# Shaping a minibinder against 3-hydroxyanthranilate 3,4-dioxygenase

The target is the enzyme 3-hydroxyanthranilate 3,4-dioxygenase from Bacillus cereus. Its site, built from strands and loops, combines nonpolar side chains, exposed backbone and charges of both signs.

Target sequence: MSKTLQSFNLLKWIDENKELLKPPVNNKVIWQDSEFIAMILGGPNRRRDFHVDPSDEFFYQIKGECYVECITEEGKREVVTVKEGDVFMLPAMVPHSPHRVANTYGLVIERKRSQGELEDFVWFCDECNHEMHRVRVQLSDIEKQVKEAIHSFNSNKEIRACKNCGHIMPEEVEEWKCE

Starting binder, 74 residues: MTTYQNFYSDLLNRLLARPEPTESDRRKARFTFRAMARDGIRLEDLRFFDRDGEEIEDPTVRERFIAAIEELAA

In silico complex, binder last:
């Protein structure tokens, strides 16, 4: 019988579930029966897509640092470093790409989506920041939808070629380097 | 009338309904404009709804909503 009002120790849960927090999954929902979705994210991750969604995203770094690459209002890339113990609130609709290295763990809380809400996976050129590709989904099966979106970019060299500057984005993403 | 137009309409109407917009609300509006521009969607393409959920078709009322959204994102 499930218990209706119950806590659990998050650090113990992380320790017991470390293997699920590595590639290819990296991400585990720890609470979903609520108006929020709470997830633990580990690393490394090797994605270059930016996510644009209608939810604020709350970040808390439990262990190690996370680097949230954002596209500013001026169209430039800036990195928000979320140090161990830091919190960060990413506003809805800001394009962002969180980068995580091995043996780091963070908590991310998002709002459940309402019917009709959409979100984008977007690729920007590494050299000139021109928008190269965009896939829009209405969230229903996030793992499948994310996988299909990433495949649509990586599998097509013509899509990976920037129409503004000619740079060809690599199929594989290099490991994020900390400063 | 597309799903993208409906999405942006709902998002901006929700922001506009807040009695005292914060800087975060204004930032969300500005980033929504950037997303709309990427889709080729203009404010004139949006739909607006009254409190009963009925679409507002009066051009004068629509103009007031558009101006209010522009002010939000200013």

The binder's first helix lies against target Pro54, Met93 and Leu118. Its second crosses the target's Pro91–Pro95 loop and reaches Glu73, Arg134 and Arg136. All structures and binding effects here are computed estimates, not measurements.

Each step makes substitutions in the reference, the best binder so far, and they are carried forward only if they improve on it.

## Step 1

The F7R/A35E variant's affinity is estimated to be far lower than the starting design's. Binder Phe7 had packed against target Pro54, Met93, Glu117 and Leu118, while Ala35 grazed Met93. No reliable pose emerges, perhaps because both new charges face largely nonpolar surface.

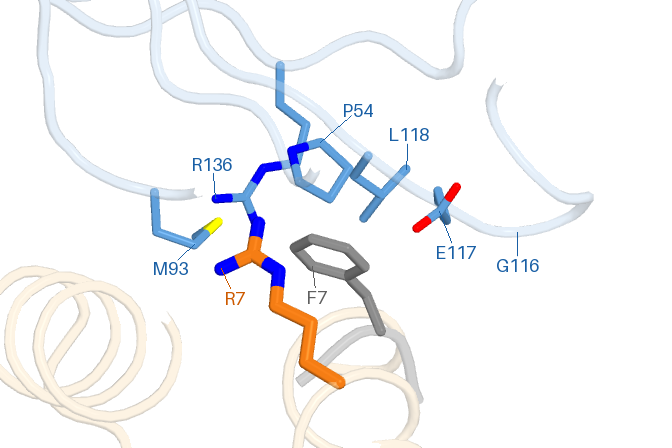
F7R overlaid on the earlier pose near target Pro54, Met93 and Leu118, with the old side chain gray, the new orange and target residues blue. These views use one predicted model apiece and draw its polar contacts as dashes; the text follows the consensus of the predictions, so the two can differ.

## Step 2

Here F7H, D10A and F31Y raise predicted binding, giving a new reference. Binder His7 packs less widely than phenylalanine but hydrogen-bonds to the backbone of target Leu118. Tyr31 keeps most of the old ring's packing and adds hydrogen bonds to the target backbone at Ile71 and Glu73. Position 10 makes no lasting contact either way. Rings that also bond to backbone may explain the gain.

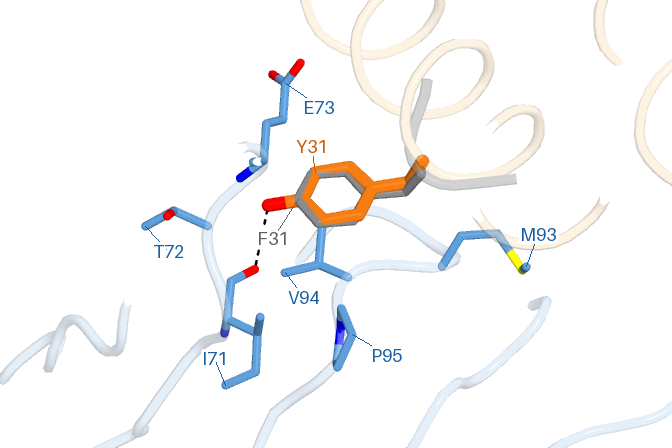
F31Y beside target Ile71, Glu73 and Met93.

## Step 3

Once Y8W and R38E are made, the binder is expected to grip more loosely than the reference. Trp8 packs on target Met93 but loses tyrosine's hydrogen bond to Arg136. Binder Arg38 had paired with target Asp120 despite nearby arginines; Glu38 pairs with Arg134 instead, but sits near the like-charged Glu131.

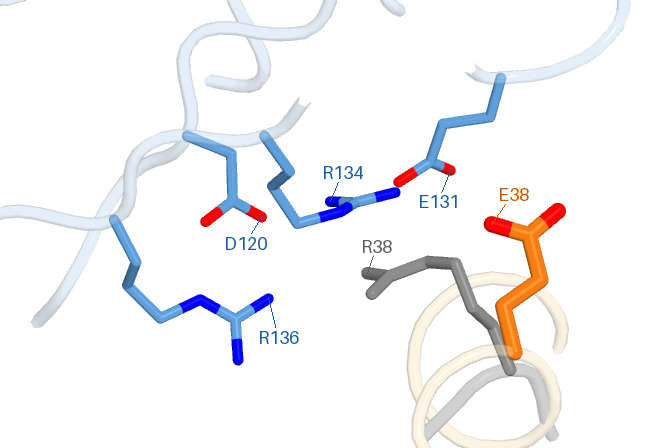
R38E among target Asp120, Glu131, Arg134 and Arg136.

## Step 4

The estimated affinity of H7R/A35S falls far below the reference's, with no dependable pose. Binder His7 had bonded to target Leu118, whereas Ala35 only brushed Met93. Arg7, shared with step 1, is the likelier cause, although position 35 changes both times.

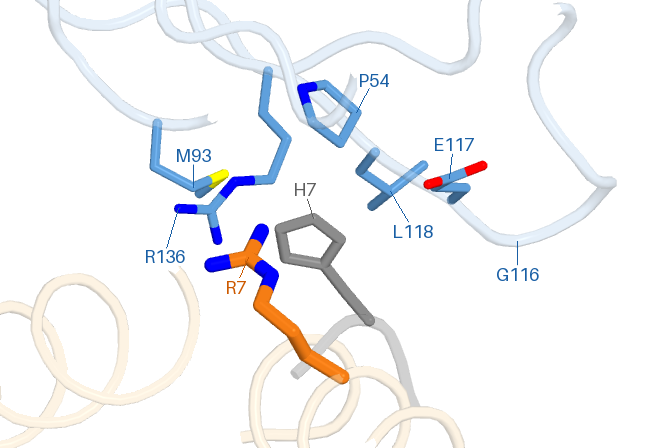
H7R near target Met93, Glu117 and Leu118.

## Step 5

Y31E and R38I sharply lower predicted binding, and the binder's placement becomes uncertain. Glutamate replaces the ring that covered target Met93, Val94 and Pro95, and may be repelled by Glu73. Isoleucine cannot make the salt bridge from binder position 38 to target Asp120.

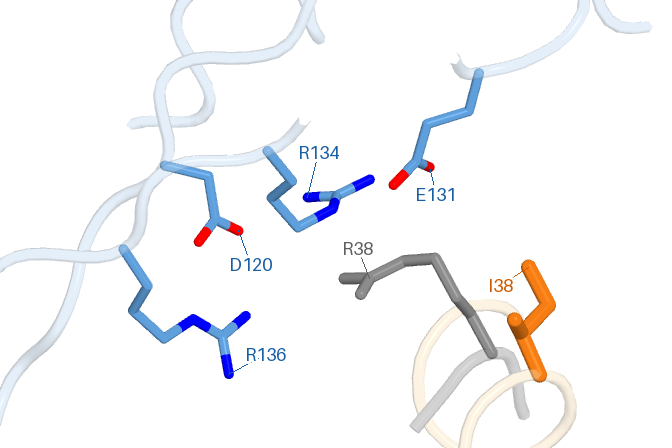
R38I overlaid on the earlier pose near target Asp120 and Arg134.

## Step 6

With Y8F and S24G, the modelled grip loosens. Binder Phe8 lacks the hydroxyl for bonding to target Arg136, and Gly24 loses serine's faint contact with Pro91. The pose shifts: binder Thr2 and Thr3 gain contacts, but His7 leaves target Leu118.

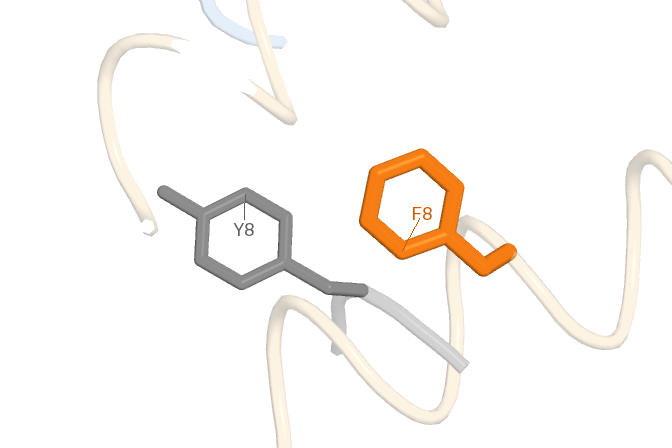
Y8F, with the old binder overlaid on the new pose and no target residue close enough to draw.

## Step 7

The affinity of N6R/R27L is estimated to be far higher, and it becomes the reference. Binder Arg6 packs on target Gly116, where asparagine had no steady partner. Leu27 settles against target Glu73 and Pro91, which arginine only skimmed, and binder Arg14 gains contact with target Arg111. Leucine plausibly suits the nonpolar proline ring, though either substitution could drive the gain.

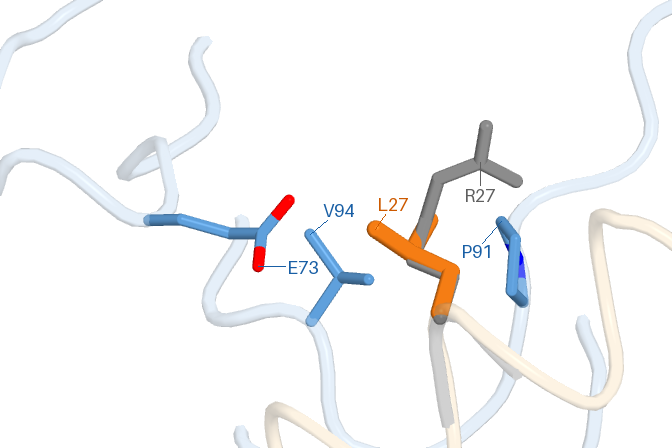
R27L beside target Glu73, Pro91 and Val94.

## Step 8

Here Y8S and R34K reduce predicted binding. Binder Ser8 appears too short to reach target Arg136. Lys34 hydrogen-bonds to the backbone of target Glu73 but gives up arginine's packing and salt bridge there. Binder Arg14 also loses contact with target Arg111.

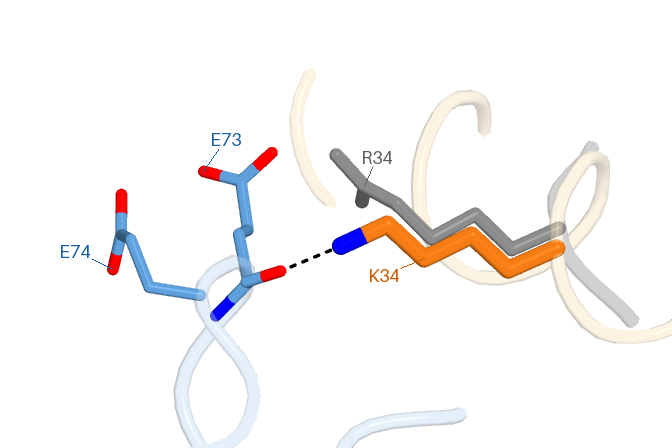
R34K beside target Glu73 and Glu74.

## Step 9

Once H7L, L11D and L27I are made, the expected grip is much looser, and no trustworthy pose remains. Leucine cannot supply histidine's hydrogen bond to target Leu118, and Asp11 brings charge to where binder Leu11 covered target Pro54 and Met93. Ile27 is a milder change, reshaping the side chain that lay on target Glu73 and Pro91.

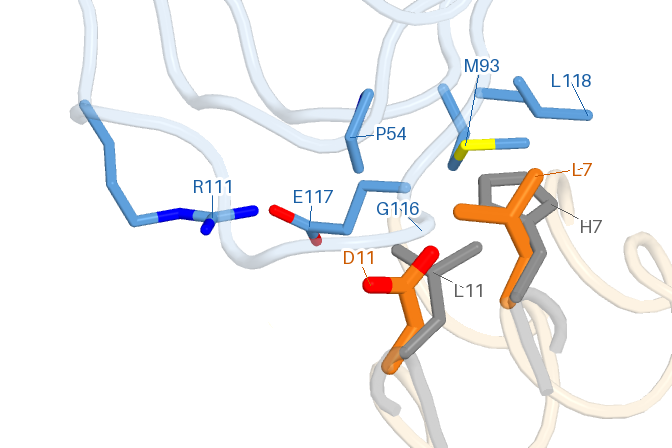
H7L and L11D near target Pro54, Met93 and Leu118.

## Step 10

For H7N/D39T, estimated affinity is far below the reference's. Binder Asn7 packs on target Glu117 and Leu118 but misses the backbone hydrogen bond, so polarity alone seems insufficient. Thr39 touches target Arg136 without aspartate's salt bridge. Binder Arg38 gains a bridge to target Glu131, but Tyr8, Leu11 and Arg14 each lose a contact.

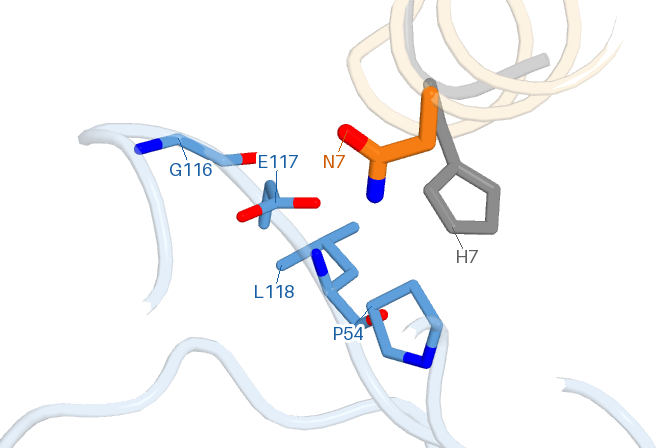
H7N beside target Glu117 and Leu118.

## Step 11

Y8A, K28Y and Y31R greatly weaken predicted binding, leaving the pose unresolved. They remove the groups that bonded to target Arg136, paired with Asp56 and covered Met93 through Pro95, respectively. Any of these losses could matter.

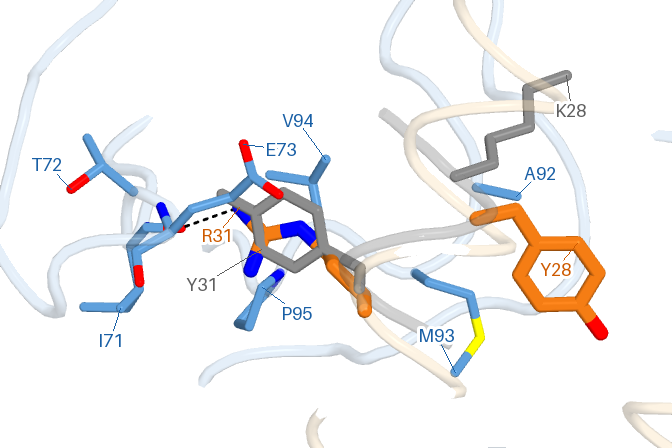
Y31R and K28Y near target Glu73, Ala92 and Met93.

## Step 12

With Y4R, K28D and Y31E, the binder should hold far more loosely, according to a prediction that finds no firm pose. Binder Tyr4 had packed on target Leu118 and Arg136. In the old arrangement, each new charge would face its own kind on the target: Arg4 near Arg136, Asp28 near Asp56 and Glu31 near Glu73.

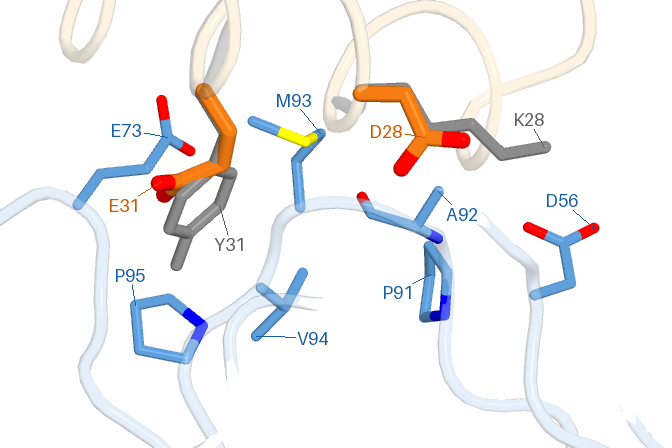
Y31E and K28D overlaid on the earlier pose near target Asp56 and Glu73.

## Step 13

The T32I/I69V variant's estimated affinity is higher, making it the reference. Binder Ile32 packs on target Met93, which threonine scarcely reached, and binder Arg14 gains a hydrogen bond to target Ser114. Binder position 69, in the third helix, has no steady target contact before or after. Better nonpolar packing on methionine is therefore the likelier explanation.

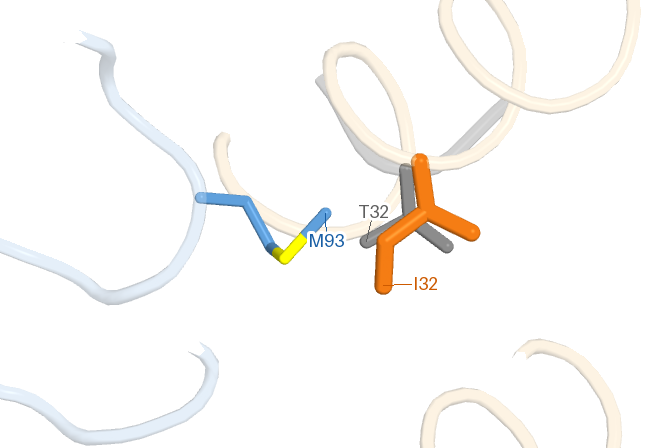
T32I beside target Met93.

## Step 14

Here Y4F, K28R and R34K lower predicted binding. The direct changes are modest: binder Phe4 keeps its partners, Arg28 still pairs with target Asp56 but leaves Ala92, and Lys34 retains the backbone bond to target Glu73 without the packing. Elsewhere, binder Tyr8 and Arg14 lose their bonds to target Arg136 and Glu117, respectively.

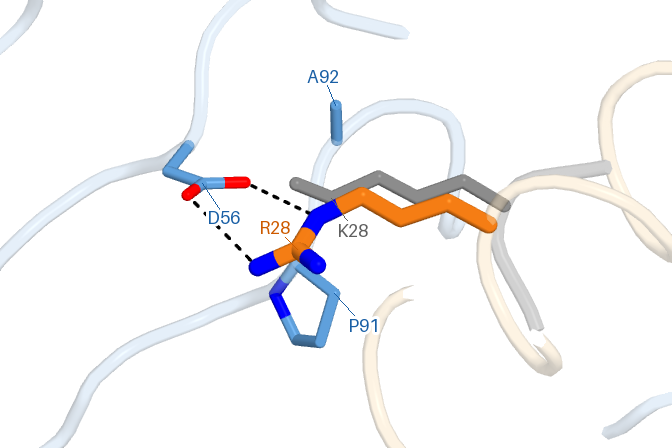
K28R beside target Asp56, Pro91 and Ala92.

## Step 15

Once Y31F and I32Y are made, the modelled grip is much looser. Binder Phe31 loses both backbone hydrogen bonds and its contact with target Met93, while the bulkier Tyr32 still packs on that methionine. Binder Tyr8 also releases target Arg136. As in step 2, the result suggests that the hydroxyl at position 31 matters.

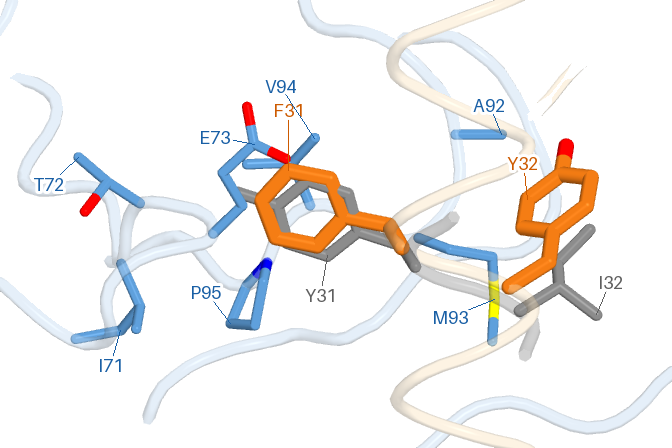
Y31F and I32Y near target Ile71, Glu73 and Met93.

## Step 16

The affinity of L11A/R38T is estimated to be far lower than the reference's. Both side chains shrink: binder Ala11 no longer reaches target Pro54 or Met93, and Thr38 loses the bridge to Asp120, merely grazing Glu131 and Arg134. Binder Thr3, Arg6 and Arg14 also shed contacts, although Arg34 gains a backbone bond to target Thr72.

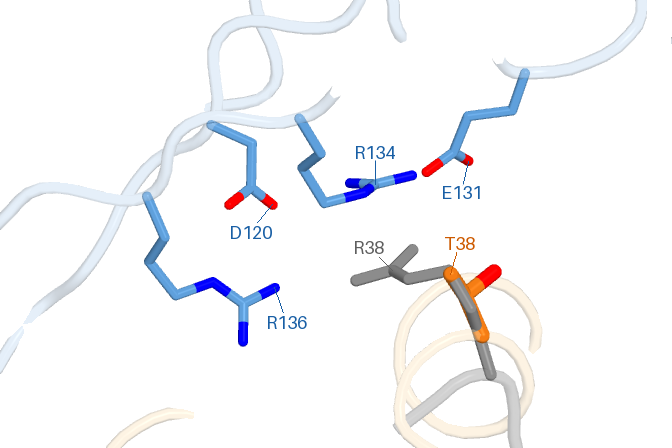
R38T near target Asp120, Glu131 and Arg134.

## Step 17

R14V, S24Y and Y31S cut predicted binding steeply, with no credible pose. Valine cannot reproduce binder Arg14's bonds to target Ser114 and Glu117, and Tyr24 adds bulk near target Pro91. Ser31 keeps a hydroxyl but lacks the ring that presumably positions it.

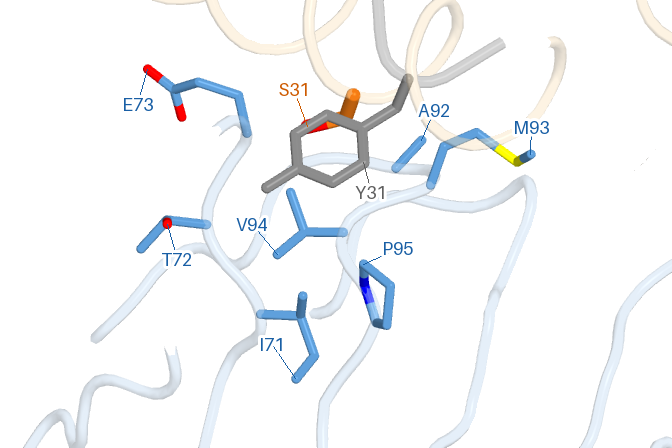
Y31S near target Ile71, Glu73 and Met93.

## Step 18

With R6F and L11H, the expected grip is far looser. Binder Phe6 still packs on target Gly116, and His11 on Pro54 and Met93, though histidine is more polar than leucine. Binder Arg14 loses target Arg111 and Ser114, but the contacts do not fully explain so large a drop.

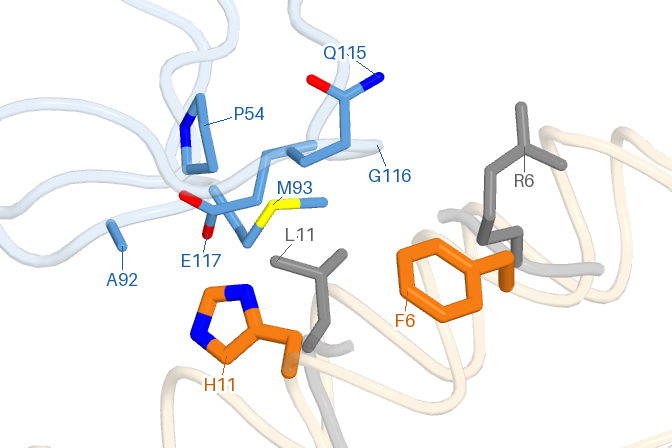
L11H and R6F near target Pro54, Met93 and Gly116.

## What the target wants

The best design comes from step 13 and carries N6R, F7H, D10A, R27L, F31Y, T32I and I69V. Its predicted binding far exceeds the starting design's, and its interface is modelled with confidence.

Final binder: MTTYQRHYSALLNRLLARPEPTESDRLKARYIFRAMARDGIRLEDLRFFDRDGEEIEDPTVRERFIAAVEELAA

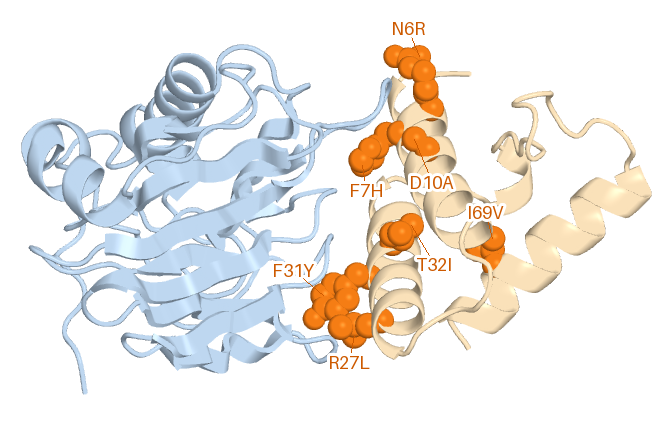
The final complex, with the target pale blue, the binder pale orange and side chains changed from the start as orange spheres.

Because substitutions were always made in groups, individual roles remain inferences. The predictions favor rings that both pack and hydrogen-bond: binder His7 at target Leu118, Tyr8 at Arg136, and Tyr31 at Ile71 and Glu73. They also favor nonpolar cover, with binder Leu11 and Ile32 on target Met93, Leu27 on Pro91, and Tyr4 on Leu118.

Around this core, the preferred binder charges complement the target: Arg14 with Glu117, Lys28 with Asp56, Arg30 and Arg34 beside Glu73, Arg38 with Asp120, and Asp39 with Arg136. Binder Arg6 adds packing on target Gly116.

The predictions argue against arginine at binder position 7, charge at 31, small or polar residues at 11, and changes that remove the Tyr8 hydroxyl or break these salt bridges.